The starting design was a 64-residue minibinder against a DUF4157 domain-containing protein, or possibly one domain of it, from a Chloroflexota bacterium. Nothing was tested at the bench: all structures and binding effects here are model predictions.

Target: MPARIEEPKLRDALDVLRNAGLRGGELAALLDARATRVRISARVVGGFTLNFINTIFLQPLAHNADDFEFRRWVTLLAHEACHIEQRYWVDSVEQEIRAYQAQCRVADELGIDLGAFRDAFAKLNPDSAQDQQTGQTAMLSMFFGQPAAVVYASLPLSQPRGLRAILPGVREIIAVVRAGTQARK

Starting design: MSIFPIYDDDDDDDDYIIVIIIPLDDGTFIVILIYVRKDGSYTTETYEVNGDDLEELIDELLRR

Predicted structure:
């Protein structure tokens, strides 16, 4: 069953992903096999995936996007498709590193340079606690001052064991918000 | 658990919402919304919803 697409531009993006190379093809086939819904909203910051409802959400592509901007947007779809592949129940830094690595692989297949993202994530070992910390620090630096940094600062480094681990994550988000407030004052 | 940011306003201000979705064993979800303002102040809302209502809540958040 094919992936469910809300927009003609998303169908084009899925076709490009499907034909990008080995990694892009695997991710596109996964979205098709799962009948994953892909949606666009102006309120979305970058992209996110809700596995609970089998849905990827992406920020819109600019009306006047050039080829590089379109291909980068395809790599964003690849990043979110990796989260469908992962199916973890708790978001983590490890998951984000793996998703950025998938995004970098698809960028290579599409012949575009993600620059600092490739430098930051491509060579990390996502299973290493030290590299998870390194990746989180890189995310905070790259997204400094943006809402995504609040989320990345709050993520556990890897999958927690049970529901009690979720409560520290919520307190961490509040603490990051408060730290941002104090820094501005 | 899923954590992600969304923009709160259509205008170009810096307000955003941190959305936290926690699945429970009974098939319901706890949704926590942290409305973060430009000055760093924040308010929170908490909902407990089933799967159909979760999708409706997400649709509402993404439309307004």
């Amino acid at each position: 069953m094919p992936a469910r697409i809300e927009e003609p531009k998303l169908r084009d993006a899925l076709d490009v992903l499907r034909n990008a190379g080995l990694r892009g093809g695997e991710l596109a086939a996964l979205l098709d096999a799962r009948a994953t819904r892909v949606r666009i909203s102006a309120r979305v910051v970058g992209g996110f995936t809700l596995n609970f409802i089998n849905t990827i959400f992406l920020q819109p592509l600019a009306h006047n996007a050039d080829d590089f901007e379109f291909r980068r947007w395809v790599t964003l779809l690849a990043h979110e498709a990796c989260h469908i592949e992962q199916r973890y129940w708790v978001d983590s830094v490890e998951q984000e590193i793996r998703a950025y690595q998938a995004q970098c692989r698809v960028a290579d297949e599409l012949g575009i340079d993600l620059g600092a993202f490739r430098d930051a994530f491509a060579k990390l070992n996502p299973d290493s606690a030290q590299d998870q910390q390194t990746g989180q620090t890189a995310m905070l630096s790259m997204f400094f001052g943006q809402p995504a940094a609040v989320v990345y600062a709050s993520l556990p480094l890897s999958q927690p064991r049970g529901l009690r681990a979720i409560l520290p994550g919520v307190r961490e988000i509040i603490a990051v918000v408060r730290a941002g407030t104090q820094a501005r004052k | 658990m899923s954590i992600f940011p969304i923009y709160d306003d259509d205008d170009d201000d810096d307000d955003y919402i941190i959305v936290i979705i926690i699945p429970l064993d009974d098939g319901t979800f706890i949704v926590i919304l942290i409305y973060v303002r430009k000055d760093g102040s924040y308010t929170t809302e908490t909902y407990e919803v089933n799967g159909d209502d979760l999708e409706e809540l997400i649709d509402e958040l993404l439309r307004r």

The binder's first strand ran from target Asp91 past target Phe48 and Leu50 to target Arg43. Its second strand met target Phe52 and the helical residues Pro147, Val150 and Ile173, while its helix covered target Phe57 and formed salt bridges with target Arg37 and Arg39. This design served as the current lead until a variant bettered it. Below, residues belong to the binder unless assigned to the target.

According to the structural model, Y16I+P23A greatly decreased binding. On the second strand, Tyr16 had rested on target Pro147, and Pro23 on target Phe52 and Trp89. The variant could not be placed reliably; losing either ring may have cost nonpolar packing.

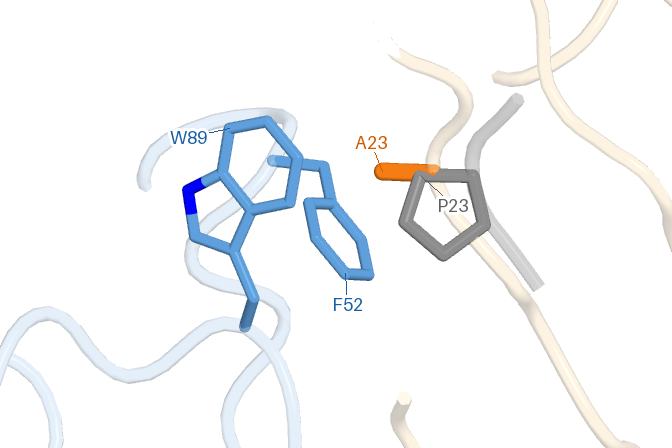
P23A beside target Phe52 and Trp89, with the old side chain gray, the new one orange and target residues blue. Throughout, dashed lines are the polar contacts of just the one model drawn; the text goes by what most predictions agree on, which may be fewer bonds.

Much weaker binding was computed for F29M+L54M+L62Q+R63E, and no dependable complex emerged. Phe29, on the third strand, had met target Phe52, and helix residue Leu62 had covered target Ser41 and Phe57. Leu54 and Arg63 were marginal. A long, polar glutamine may have suited the aromatic surface poorly.

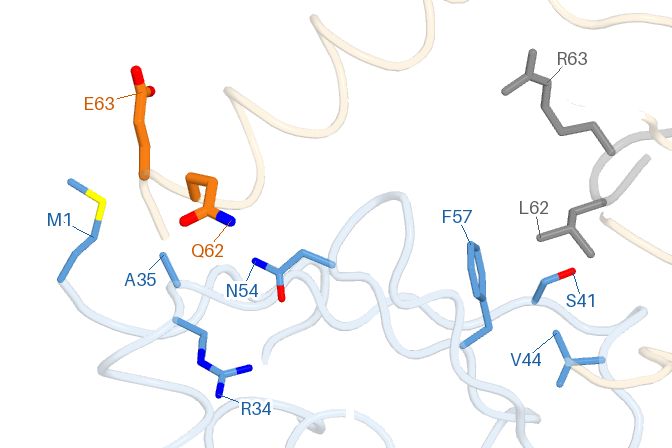
L62Q and R63E laid onto the earlier pose, near target Ser41, Val44 and Phe57.

With P5M+I18M in place, the binder was predicted to hold the target far more loosely. Pro5 had nestled among target Val45, Pro147 and Val151, with Ile18 against target Val150. Methionine is hydrophobic too, but longer and more flexible, which might explain the uncertain docking.

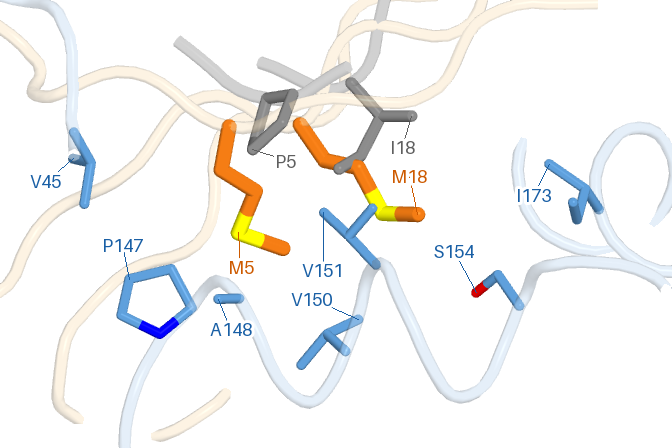
P5M and I18M near target Val45, Pro147, Val150 and Val151.

The model indicated that D8Y+D9Q+I21M+E55W sharply reduced binding, leaving no trustworthy pose. Loop residues Asp8 and Asp9 had lain by target Arg43, Ile21 on target Leu50 and Phe52, and Glu55 in a salt bridge with target Arg37. Stripping acids from beside these arginines plausibly hurt, as might the added bulk.

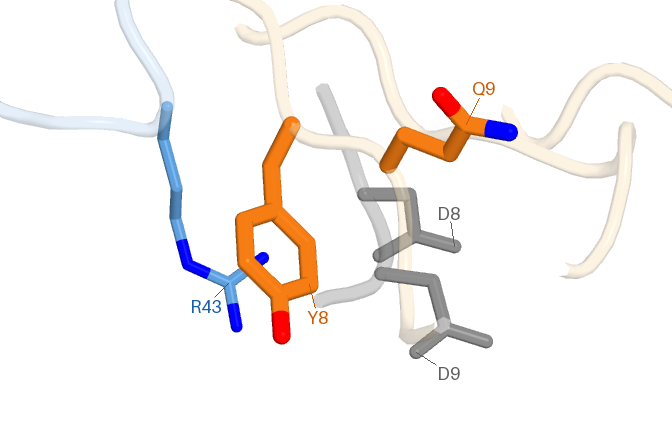
D8Y and D9Q laid onto the earlier pose, beside target Arg43.

The calculation for F4I+Y7Q+P23E+I58L gave much weaker binding. Ile4 still reached target Phe48 and Leu50. Gln7 kept the backbone pairing with target Arg43 but lost tyrosine's packing against it. Glu23 only grazed target Phe52 and Trp89, and Leu58 retained target Leu50 but not Phe57. Thinner packing probably outweighed small gains along the helix.

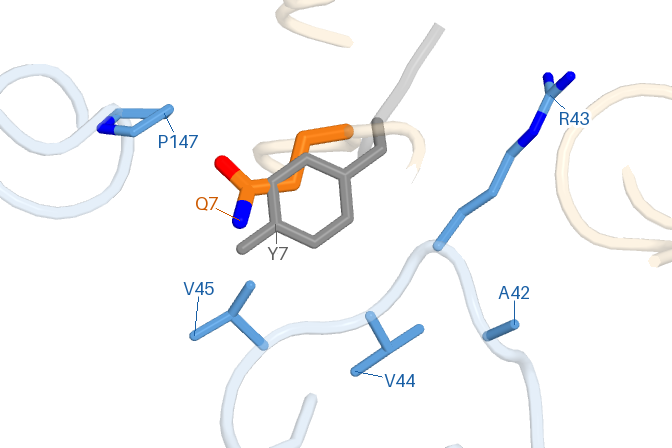
Y7Q beside target Arg43, Val45 and Pro147.

Carrying I3A+Y7Q+D10S+I21K, the binder was expected to bind far less tightly, and its position was unresolved. Alanine shortened the side chain that had reached target Val151 and Ile173, Gln7 replaced the ring on target Arg43, and serine could not replace Asp10's salt bridge to that arginine. Lys21 also brought charge to a site facing nonpolar target Leu50 and Phe52.

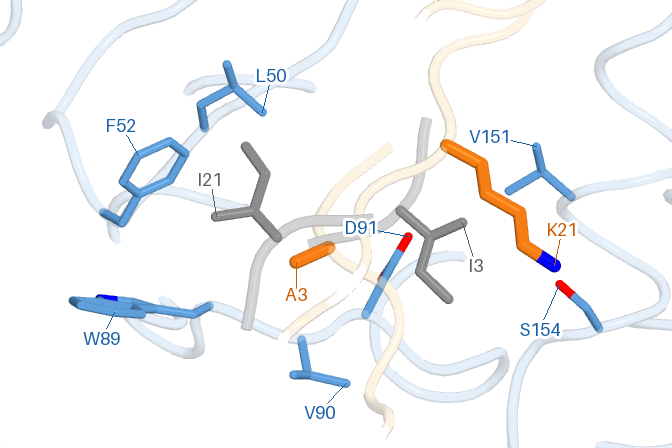
I3A and I21K near target Leu50, Phe52, Asp91 and Val151.

In the structural model, I3M+Y7Q lowered binding substantially, with no credible placement. Both mutations altered the first strand, where Ile3 had anchored to target Asp91 and Val151, and Tyr7 to target Arg43 and Val45. Isoleucine and tyrosine favor strands, so their loss may have loosened this segment.

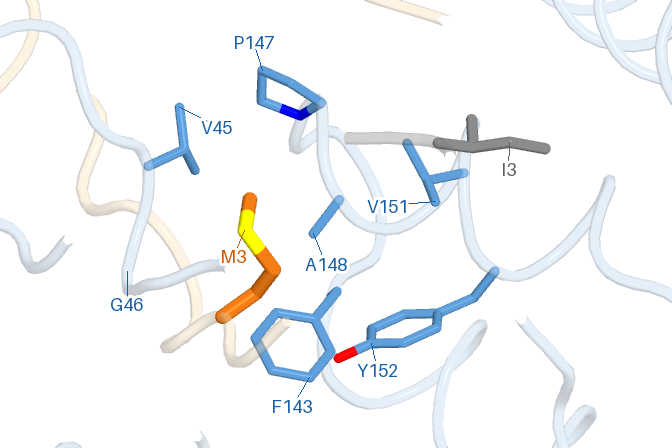
I3M laid onto the earlier pose, near target Val45, Pro147 and Val151.

Weaker binding was computed for Y7L+R64K. Leu7 preserved tyrosine's hydrogen bonds and packing around target Arg43 and Val45. The terminal Lys64 stayed positive but scarcely met target Arg43, against which Arg64 had packed, and Pro5 slipped off target Val45. These modest changes did not clearly explain the decline.

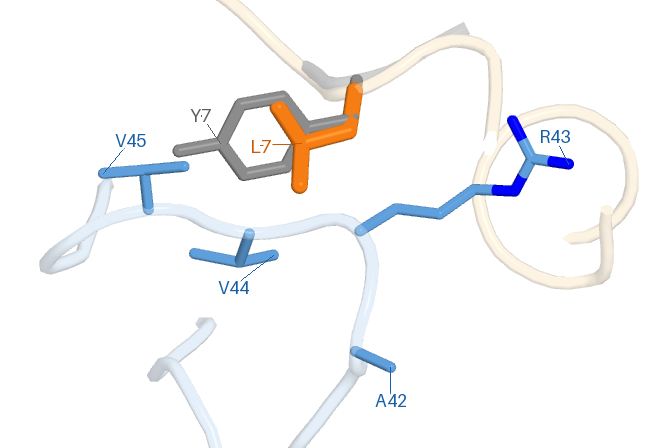
Y7L beside target Arg43 and Val45.

Once F4L+L62N was introduced, predicted binding became far looser and the pose unreliable. Phe4 had lain on target Phe48 and Leu50, and Leu62 on target Phe57. Leucine offers less surface than phenylalanine, and asparagine is polar, so both could have weakened nonpolar packing.

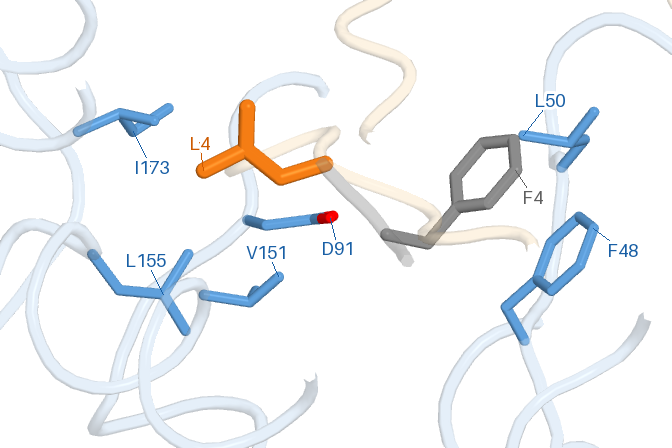
F4L laid onto the earlier pose, near target Phe48 and Leu50.

According to the model, M1S+Y16T+I34L+K38R strongly decreased binding, and docking was inconclusive. Met1 had packed against target Val90 and Ile166, and Tyr16 against target Pro147. Their small, polar replacements seemed likelier causes than the conservative swaps at Ile34, which was peripheral, and Lys38, whose bond to target Arg184 involved backbone.

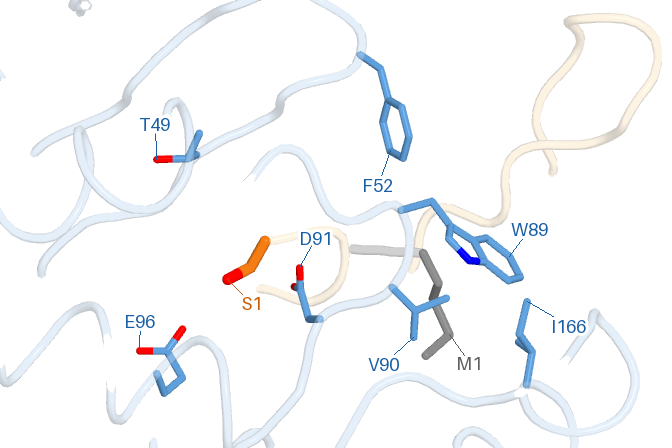
M1S laid onto the earlier pose, near target Trp89, Val90, Asp91 and Ile166.

Tighter binding was computed for G51K+R64D. In the helix, Gly51 had made no lasting contact, whereas Lys51 packed against target Ile53, presumably through its hydrocarbon stem. Arg64 had held a positive charge close to target Arg43; Asp64 only brushed that residue but removed the like-charge pairing. Either mutation could have helped, despite the loss of Glu55's salt bridge to target Arg37. This variant became the current lead.

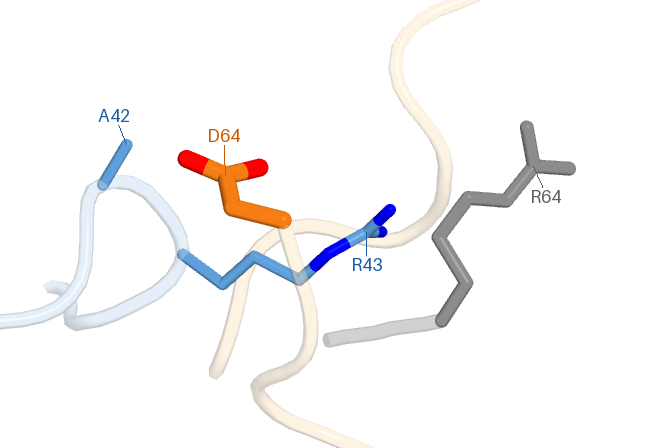
R64D beside target Ala42 and Arg43, with the old binder laid onto the new pose.

With D8V+E55I+L61F+R63E added, the binder was predicted to bind much more loosely. Ile55 packed on target Ile53 as glutamate had, and Phe61 gained a backbone hydrogen bond to target Arg43. However, Val8 and Glu63 both lost touch with that arginine, and Pro5 left target Val45. With contacts also gained elsewhere, the size of the drop was hard to explain.

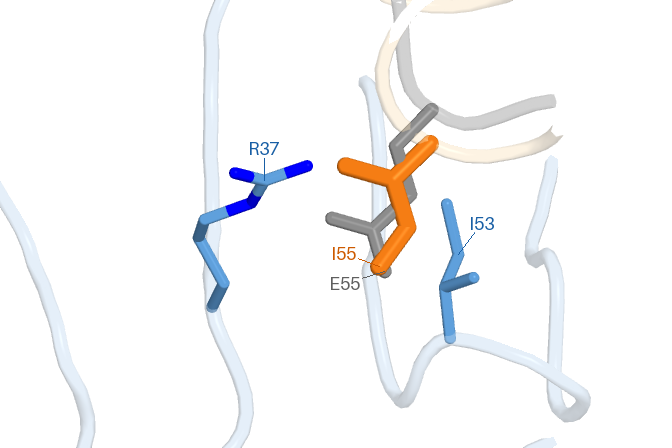
E55I beside target Arg37 and Ile53.

The structural model indicated that P5A+I21V+Y42F+L62T increased binding. Ala5 kept only target Pro147 among proline's partners, while Tyr7 now reached it too. Val21 still covered target Leu50 and Phe52, and Phe42, on the fourth strand, gave up tyrosine's contact with target Arg178. Thr62 retained the backbone bond to target Ser41 and packed on target Phe48 and Phe57. Smaller side chains may have let the binder settle better, since Leu54 also gained target Ile53 and Glu55 met target Arg37. All four mutations passed into the current lead, their individual effects unknown.

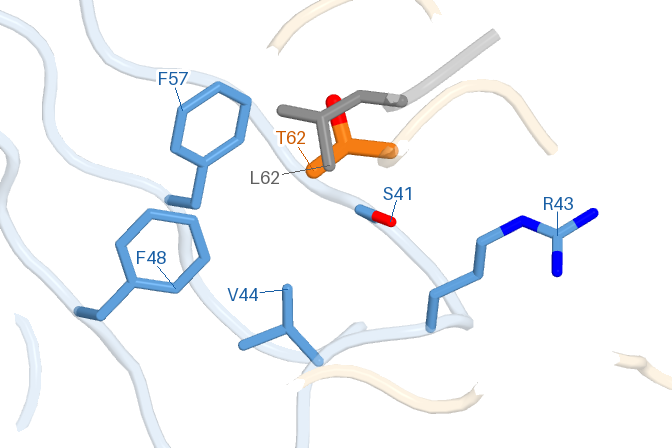
L62T among target Ser41, Phe48 and Phe57.

For A5K+T46V+Y47H+K51R, the computed result was far weaker binding. Lys5 added packing on target Val151, and Arg51 added a hydrogen bond to the backbone of target Phe52, while positions 46 and 47 stayed peripheral. Yet Ile3 lost its backbone hydrogen bond to target Asp91, perhaps because the long lysine disturbed the first strand.

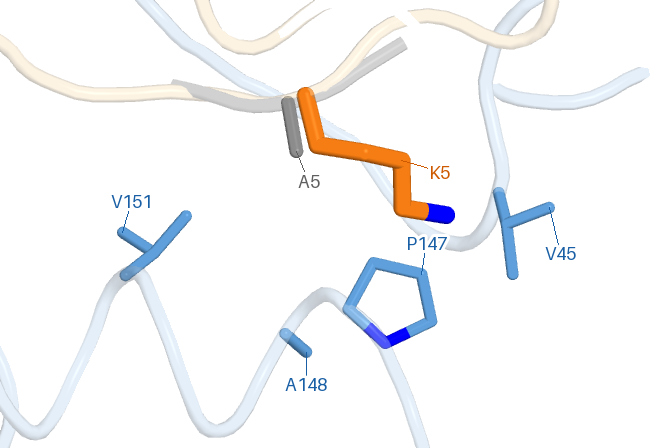
A5K near target Val45, Pro147 and Val151.

Once it carried S2D+F29Y+Y47W+L54W, the binder was expected to grip much less tightly. Asp2 and Trp54 both gained packing on target Leu50, Tyr29 kept target Phe52, and Trp47 remained off the interface. But Val21 lost target Leu50, Tyr7 lost target Pro147, and Ile3's bond to target Asp91 again broke. Crowding by tryptophan, or repulsion between Asp2 and target Asp91, could have been responsible.

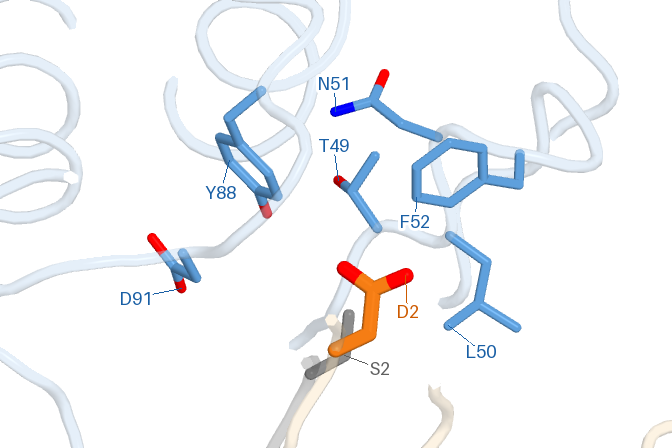
S2D near target Leu50, Phe52 and Asp91.

By the model's account, F4Y+I6K greatly reduced binding, and no convincing pose was found. Phe4 and Ile6 had both pressed on target Phe48 from the first strand. A hydroxyl and a positive charge would each be costly to bury there.

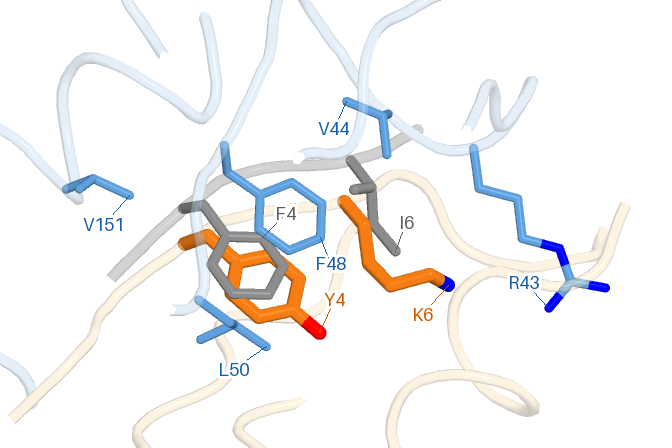
F4Y and I6K near target Arg43, Phe48 and Leu50.

Essentially unaltered binding was computed for S2H+Y7K. Where serine had made only glancing contact, His2 hydrogen-bonded to the backbone of target Thr49 and Tyr88 and packed against target Leu50, Asn51, Phe52 and Asp91. Lys7 kept the backbone pairing with target Arg43 but lost target Pro147, and Phe4 lost target Leu50. Gains and losses may have cancelled, and the current lead was retained.

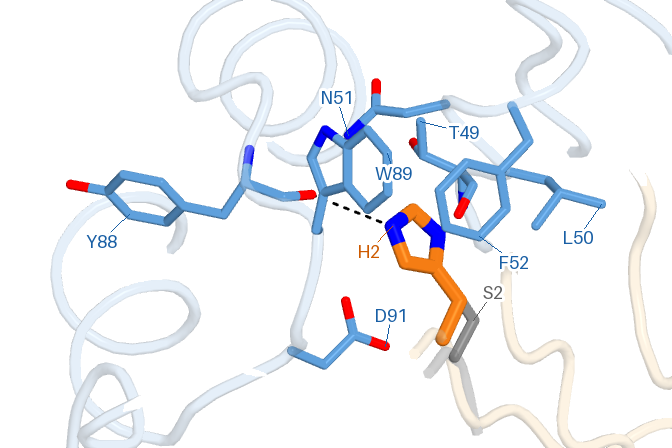
S2H among target Thr49, Leu50, Phe52, Tyr88 and Asp91.

The best design overall combined G51K+R64D with P5A+I21V+Y42F+L62T. It was predicted to bind better than the start, with a confidently modelled interface in which Glu55 again formed its salt bridge to target Arg37.

Final design: MSIFAIYDDDDDDDDYIIVIVIPLDDGTFIVILIYVRKDGSFTTETYEVNKDDLEELIDELTRD

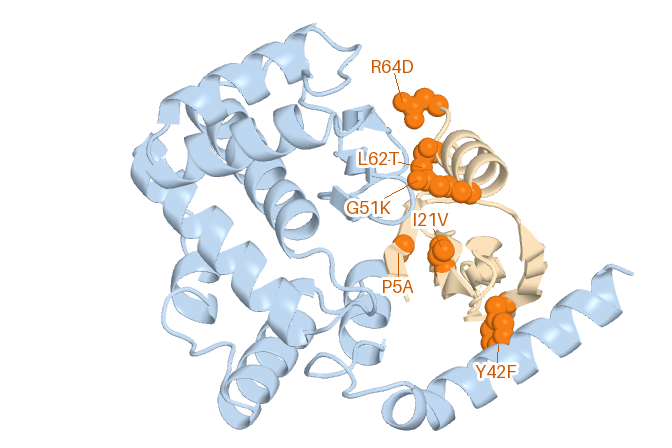
The final complex, with the target pale blue, the binder pale orange and side chains that differ from the start as orange spheres.

Because mutations always came in groups, preferences at single positions remain inferences. The predictions favor a first strand secured by backbone hydrogen bonds, from Met1 and Ile3 to target Asp91 and from position 7 to target Arg43. They favor nonpolar cover for target Phe48, Leu50 and Phe52, supplied by Phe4, Ile6, Val21, Pro23 and Phe29, with Tyr16, Ile18 and Ile20 against the target's helices. Compact residues appear to suit positions 5, 21 and 62. Along the binder's helix, the model favors Lys51, Leu54 and Ile58 against target Ile53, acids at 55 and 59 facing target Arg37 and Arg39, and aspartate over a positive residue at 64. It argues against charges or long polar side chains on the aromatic patch, long residues at position 5, and extra contacts bought at the expense of the first strand's hydrogen bonds.